# Fitting a minibinder to a CHRD domain-containing protein

Our target was a CHRD domain-containing protein from Acetobacter, possibly a single domain of a larger protein. Its site combined a helix near the N-terminus with a face of strands and their adjoining loops.

The target sequence: MTFKTTIRNAFLASAVFAASVSIASAADKNEMFMGSFSGEHAATSHPAGMVDATLDSRTHELTYSIQWSGLSGPVNAAHFHGPAAPDQDAGVVAPIDGPYTSPLKGTIKLDSKQVKELEAGKIYVNLHTAEHPNGEARAQLVKN

The starting minibinder, 63 residues long: MLLSEEKLEEMARLAFEKMVEEGWPIKKISEFLKEKGLTEEEIKEVLRVIRENWEAMREEYKQ

Predicted starting complex, target first:
Amino acid sequence: MTFKTTIRNAFLASAVFAASVSIASAADKNEMFMGSFSGEHAATSHPAGMVDATLDSRTHELTYSIQWSGLSGPVNAAHFHGPAAPDQDAGVVAPIDGPYTSPLKGTIKLDSKQVKELEAGKIYVNLHTAEHPNGEARAQLVKN
Amino acid sequence: MLLSEEKLEEMARLAFEKMVEEGWPIKKISEFLKEKGLTEEEIKEVLRVIRENWEAMREEYKQ
């Protein structure tokens, strides 16, 4: 299946899926967030990738999917951080469990303060490698 | 307002290139697409297509 065909099918499927999800689930009080990876801490690699996260506003569970490439080596740790603007660093909100293979999926639970920080665009994900133990790639999450 | 399939593919390829070559964060990608004339809803659609097709787009880009 070619890329052109894949995009066309995904476009049509997304319209149907969005309508189906809205009708089929009363529990879907969800906010959606997305981030893309940039290099951090003077990294010389060319990290790329995306974070998708869905917040259940009733439970404060954040369900995420993380994809990446272009790092200097295997990811050996990952975290949610905040609150921080894109040009600032912040402490750990939660660790991200491995195994660190792309795609990586999981769920964390946020408290009410962290939910507000996420909604304000002040939560980011970072990825660590052996060459960059303080972090190599960063994805600031913005609300869709 | 829906993009044509051809325009959607074009914008997705351009945005993907910025992600993998320049490491642009979502905000900068969104601003780029807005400069191309896309609405907020169209930008969301472009980004969703990239998300759903990440591996296919990455594989094609390497060629």

Every structure and binding effect here was predicted by a model, and experiments might show something different.

At the start, the binder's first and third helices met the target helix. Binder I26, in the second helix, and L47, R51 and W54, in the third, lay against the strands around target M34 and M50. In each round, a script altered the best design so far, the incumbent, and the result was compared with it.

## The third helix and the target's C-terminal edge

Round 1 made the changes R51->K and N53->F in the binder's third helix. Predicted affinity was lower. R51 had rested against target M34 and M50 and formed a salt bridge with target D52, while N53 had touched target A10. Lysine kept the charge and phenylalanine added bulk, but the variant could not be placed reliably, and neither change could be singled out.

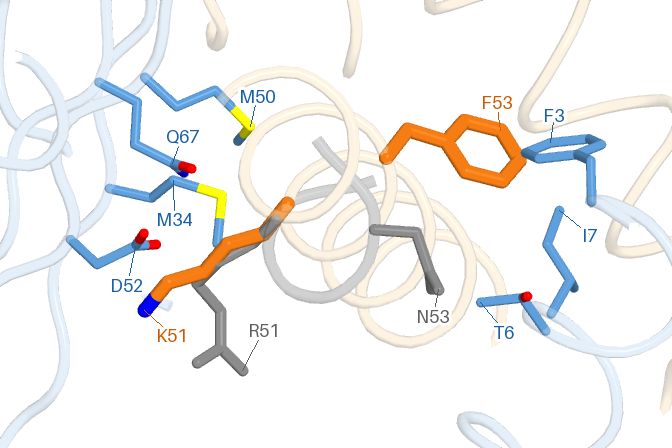
R51->K and N53->F, laid onto the earlier pose near target I7, M34, M50 and D52, with old side chains gray, new ones orange and target residues blue. Here and below, any dashes link polar atoms that lie close in one sampled model; the discussion ignores those that don't recur across predictions.

Round 2 tried K27->L in the second helix, and the design was predicted to bind more tightly. Lysine had made no lasting contact, whereas leucine settled against target V142, and binder R51 gained a backbone hydrogen bond to target Q67. A nonpolar side chain plausibly suited the valine better than a charged one. This became the incumbent.

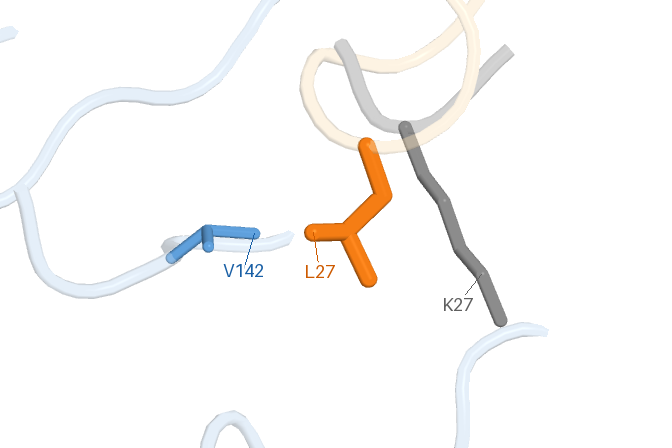
K27->L beside target V142.

## The binder's loop and the target helix

Round 3 combined G23->N, in the loop after the first helix, with M57->V in the third helix. The result was a far poorer predicted binder. The backbone of G23 had hydrogen-bonded to target S38, and M57 had leaned on target F3. With no dependable pose for the variant, either change could have been responsible.

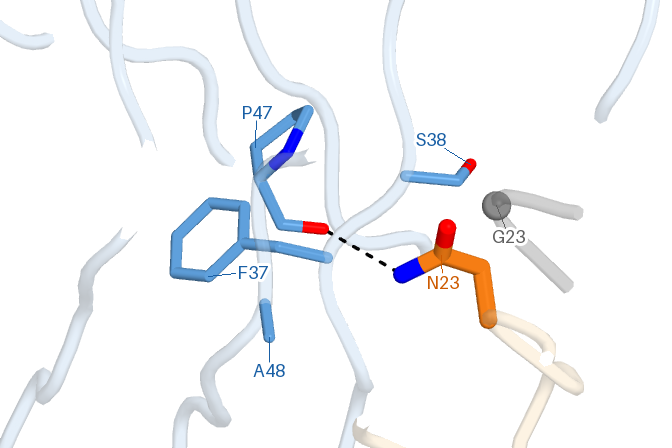
G23->N near target F37, S38, P47 and A48.

Round 4 tested M57->V alone. Predicted affinity was about the same, so the incumbent stayed. The pose shifted, and valine met target I7 and F11 instead of F3. Target F11 also traded binder E5 and L8 for A12 and V49, so gains and losses may have balanced. That pointed to G23->N, or the combination, as the trouble in round 3.

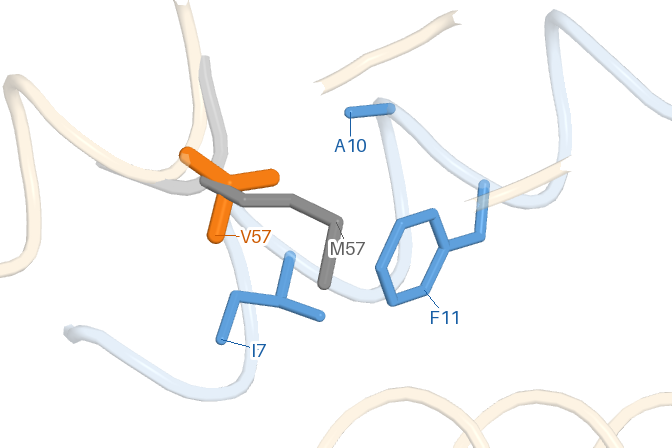
M57->V near target I7, A10 and F11, with the old binder laid onto the new pose.

Round 5 paired G23->S in the loop with V49->A in the third helix. The variant was roughly level by the score and was not kept. Serine preserved the backbone bond to target S38 and added a hydrogen bond to the backbone of target P47. Binder position 49 moved from target I7 to F11, while other contacts with that helix disappeared, perhaps offsetting any gain.

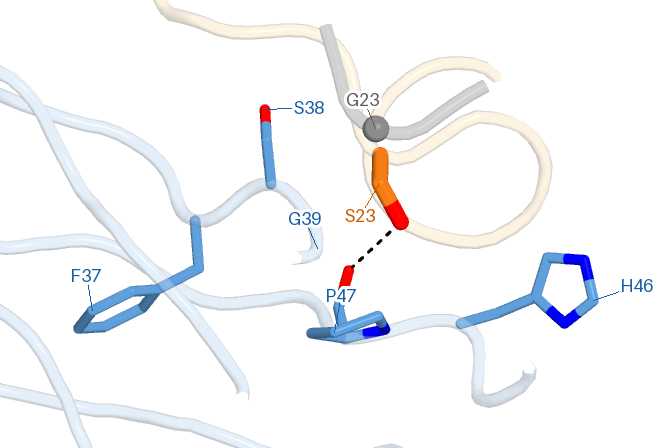
G23->S near target S38, H46 and P47.

## The strand face and its rim

Round 6 made the change L27->S in the second helix, and predicted affinity was lower. The small, polar serine gave up leucine's contact with target V142, and binder E60 lost a hydrogen bond to the backbone of target F3. Leucine had now outperformed both lysine and serine, which suggested that this position rewarded nonpolar reach.

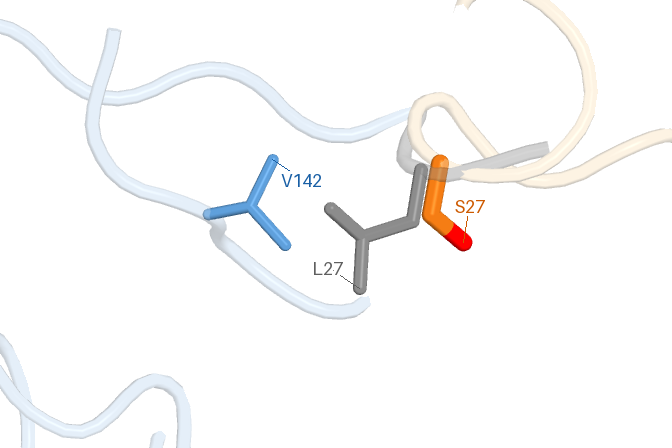
L27->S beside target V142.

Round 7 brought L2->P near the binder's N-terminus and L47->V in its third helix. This design was far inferior by the score. L2 had held no steady contact, but L47 had rested on target M34. Valine, shorter and less suited to a helix, might have loosened that packing, although no reliable complex emerged and the proline could not be excluded.

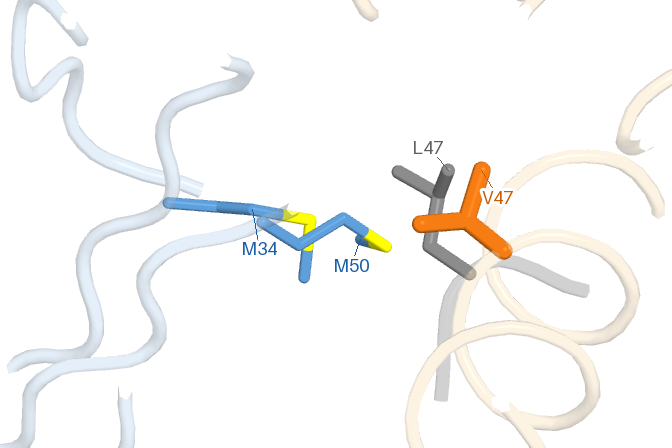
L47->V near target M34 and M50.

Round 8 joined L2->M, at that same terminus, with I26->Y in the second helix. The variant was predicted to bind far more weakly. Unlike L2, I26 had been closely engaged, lying across target M34, G35 and S36 with a backbone hydrogen bond to S36. A tyrosine ring may have been too large there, but paired changes and an uncertain pose left that an inference.

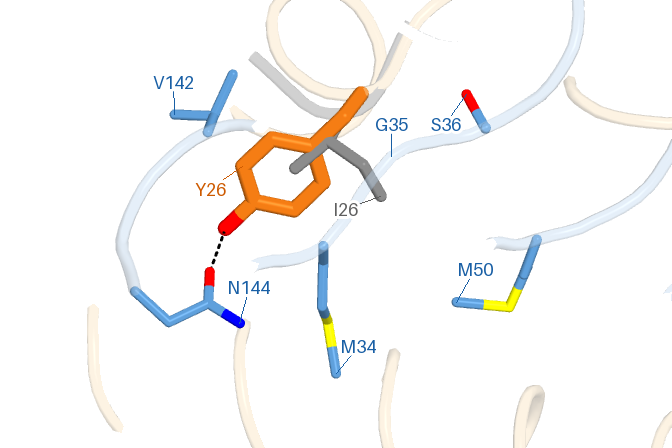
I26->Y among target M34, G35, S36 and V142.

## Along the target helix and around target S36

Round 9 introduced W24->Y in the loop and A56->E in the third helix. Predicted affinity was far lower. W24 had bonded through its backbone to target S36, and A56 had only grazed target T6. The smaller ring might have reshaped the loop, or the new charge might have fitted badly; the model offered no trustworthy arrangement to distinguish them.

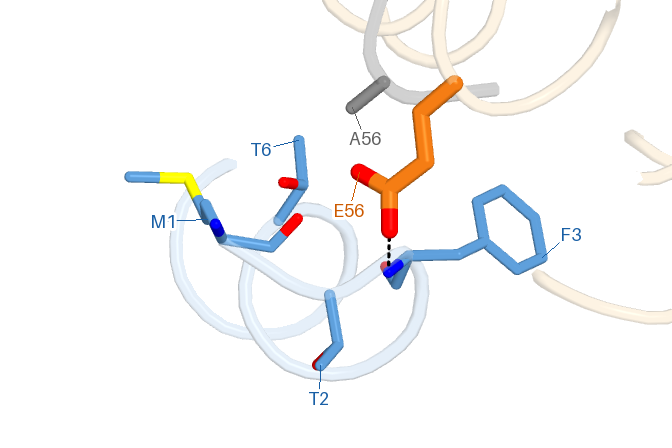
A56->E near target T2, F3 and T6.

In round 10, the single change N53->R in the third helix gave a far poorer predicted binder. The incumbent's asparagine had sat against target T6, and the arginine variant had no convincing placement. Perhaps space beside the target helix was limited, an idea also consistent with the phenylalanine tried in round 1.

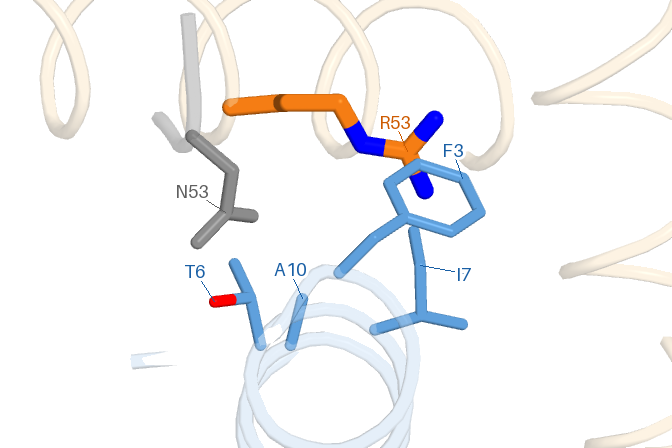
N53->R, laid onto the earlier pose near target F3, T6, I7 and A10.

Round 11 combined I26->S in the second helix with A56->E in the third. By the score it was far inferior. Serine removed the hydrocarbon bulk that had covered target M34, G35 and S36, while glutamate again put a charge near target T6. The pose was unresolved, and since A56->E had also appeared in round 9, both changes remained suspects.

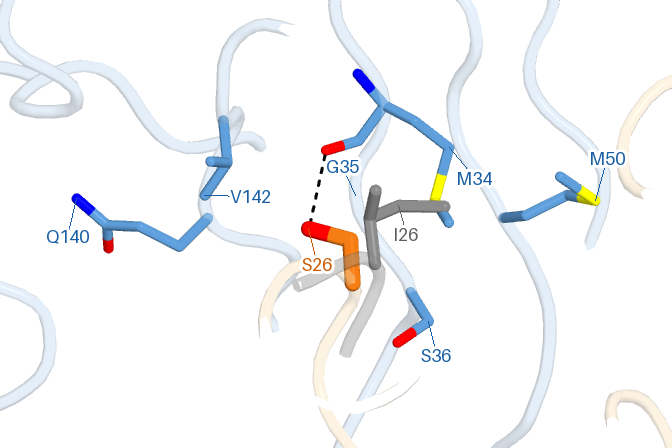
I26->S near target M34, G35, S36 and M50.

## Across the strands and neighboring loops

Round 12 made V49->A and R51->M, both in the third helix. Predicted affinity was higher. Methionine gave up the salt bridge to target D52 and the contact with M34, but still touched target M50 and D52, kept the backbone bond to Q67, and spread across S65, I66 and Q67. Binder position 49 left target I7 and merely brushed F11. Broader packing may have outweighed the lost polar contacts, which included binder G23's bond to target S38, though neither change was tested alone. Both entered the incumbent.

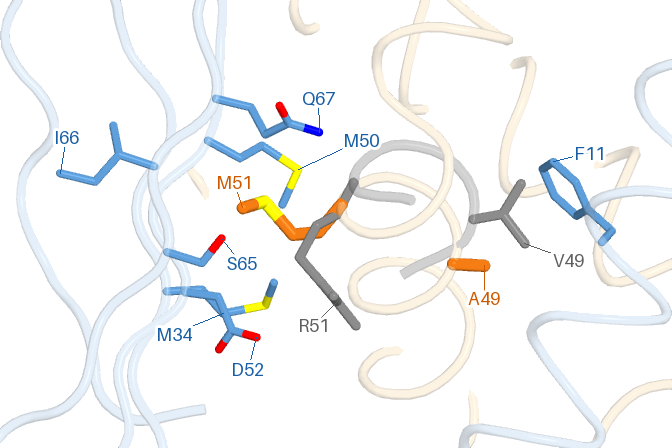
R51->M and V49->A with target F11, M50, D52, S65, I66 and Q67.

Round 13 tried S30->M in the second helix with R58->A in the third, producing a better predicted binder. Serine had lacked a stable partner, whereas methionine reached target V142 and N144. Alanine retained only a faint touch on target S69. Elsewhere, binder W54 gained a hydrogen bond to that serine, binder L47 reached target M50, and binder G23 recovered its bond to target S38. Added packing, more room near W54, or both could have helped. The pair was carried forward.

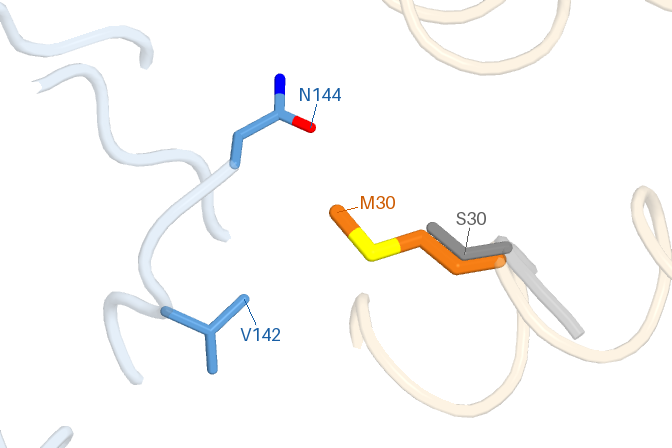
S30->M beside target V142 and N144.

Round 14 put P25->R in the loop, and the design was predicted to bind more weakly. Proline had only skimmed target S36 and S38; arginine did likewise and also grazed target P86. Binder L8 picked up target A15, but binder G23 lost its bond to target S38. Proline's rigidity may have helped hold the loop in position.

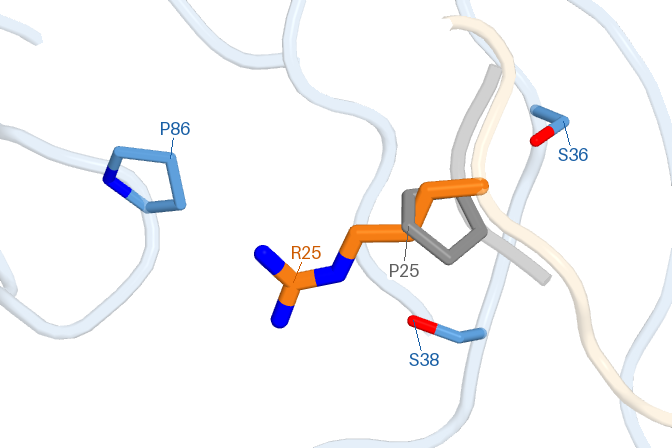
P25->R near target S36, S38 and P86.

Round 15 paired I26->S in the second helix with M51->R in the third. Predicted affinity was far lower. Serine hydrogen-bonded to the target backbone at M34 and Q140 but lost isoleucine's contacts with target S36 and V142. Arginine restored the salt bridge to target D52 while surrendering the packing along S65, I66 and Q67. For the pair, new polar bonds apparently could not repay the lost packing.

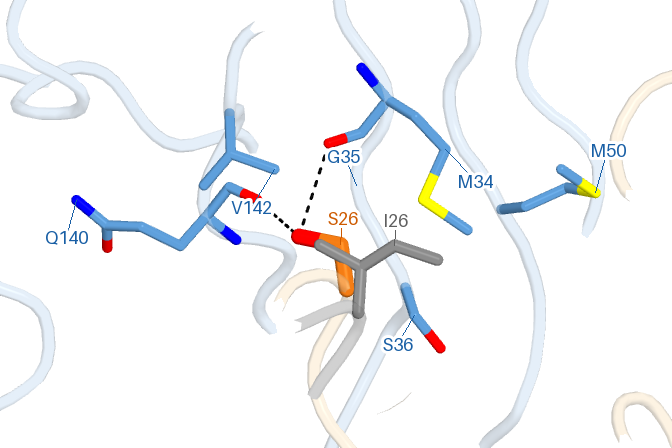
I26->S among target M34, G35, S36, Q140 and V142.

## The helical flank and the patch around target W68

Round 16 introduced E6->D in the first helix and E59->A in the third. Predicted affinity was essentially unchanged, and the incumbent remained. Aspartate turned a glancing contact with target R8 into a salt bridge, and alanine brushed target F3, where glutamate had made no steady contact. Competition from water may have left the new bridge worth little.

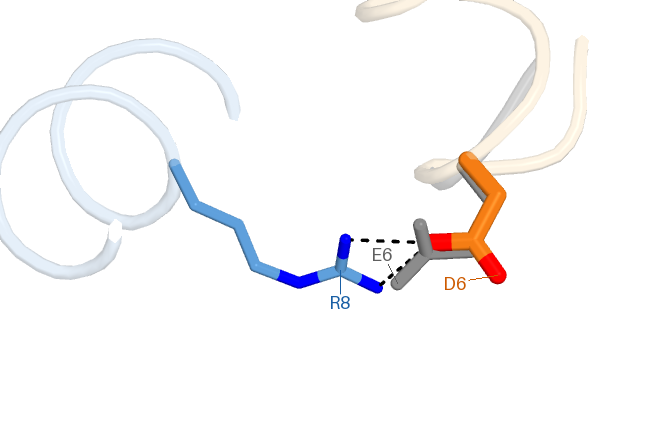
E6->D beside target R8.

Round 17 combined G23->Q in the loop with W54->N in the third helix. The variant was predicted to bind far more weakly. G23 had bonded to target S38, while W54 had covered target A48, G49, M50, Q67 and W68 and hydrogen-bonded to S69. Asparagine could hardly have matched that surface, but glutamine also resembled the suspect asparagine of round 3. Without a credible pose, the cause stayed open.

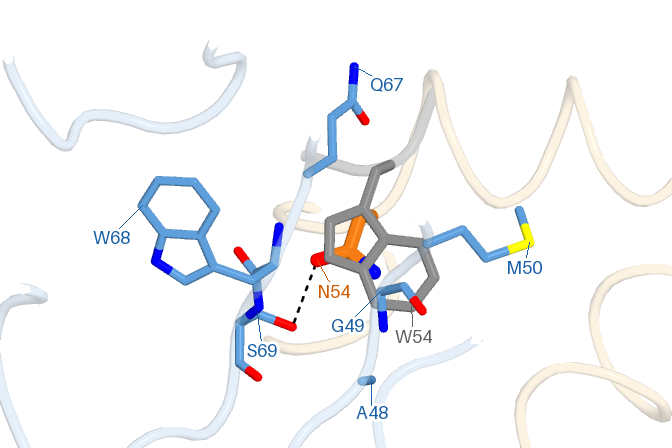
W54->N near target A48, G49, M50, Q67, W68 and S69.

## The whole interface

The best design came from round 13 and carried K27->L, S30->M, V49->A, R51->M and R58->A. It was a far better predicted binder than the start, with a confidently modelled interface.

Its sequence: MLLSEEKLEEMARLAFEKMVEEGWPILKIMEFLKEKGLTEEEIKEVLRAIMENWEAMAEEYKQ

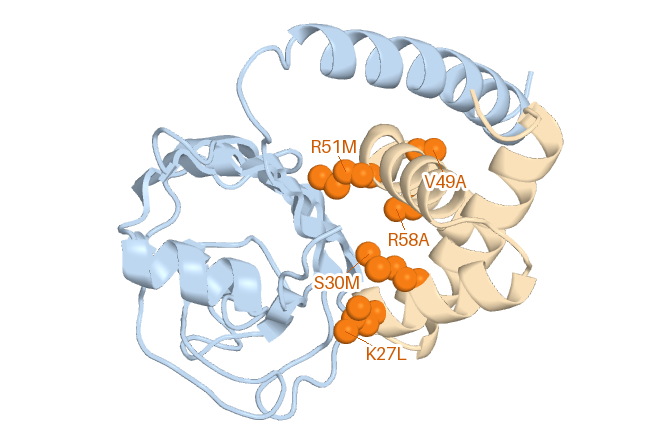
The final complex, with the target pale blue, the binder pale orange and side chains that differ from the start as orange spheres.

What did this target want? The predictions favored nonpolar coverage of its strand face: a branched isoleucine at binder position 26 over target M34 through S36, leucine at 47 on target M34 and M50, a flexible methionine at 51 reaching target S65 through Q67, and a broad tryptophan at 54. Beside target V142, they favored binder L27 and M30. Among these positions, only 27 was tested alone; the rest relied on paired changes and contacts.

They also favored keeping binder P25, the nearby backbone bonds to target S36 and S38, and the compact N53 against the target helix, where valine at binder position 57 was tolerated. They argued against arginine at binder positions 25 and 53 and against lysine or serine at 27. More tentatively, they discouraged amide side chains at 23, tyrosine or serine at 26, smaller residues at 47 and 54, glutamate at 56, and trading broad packing for a salt bridge.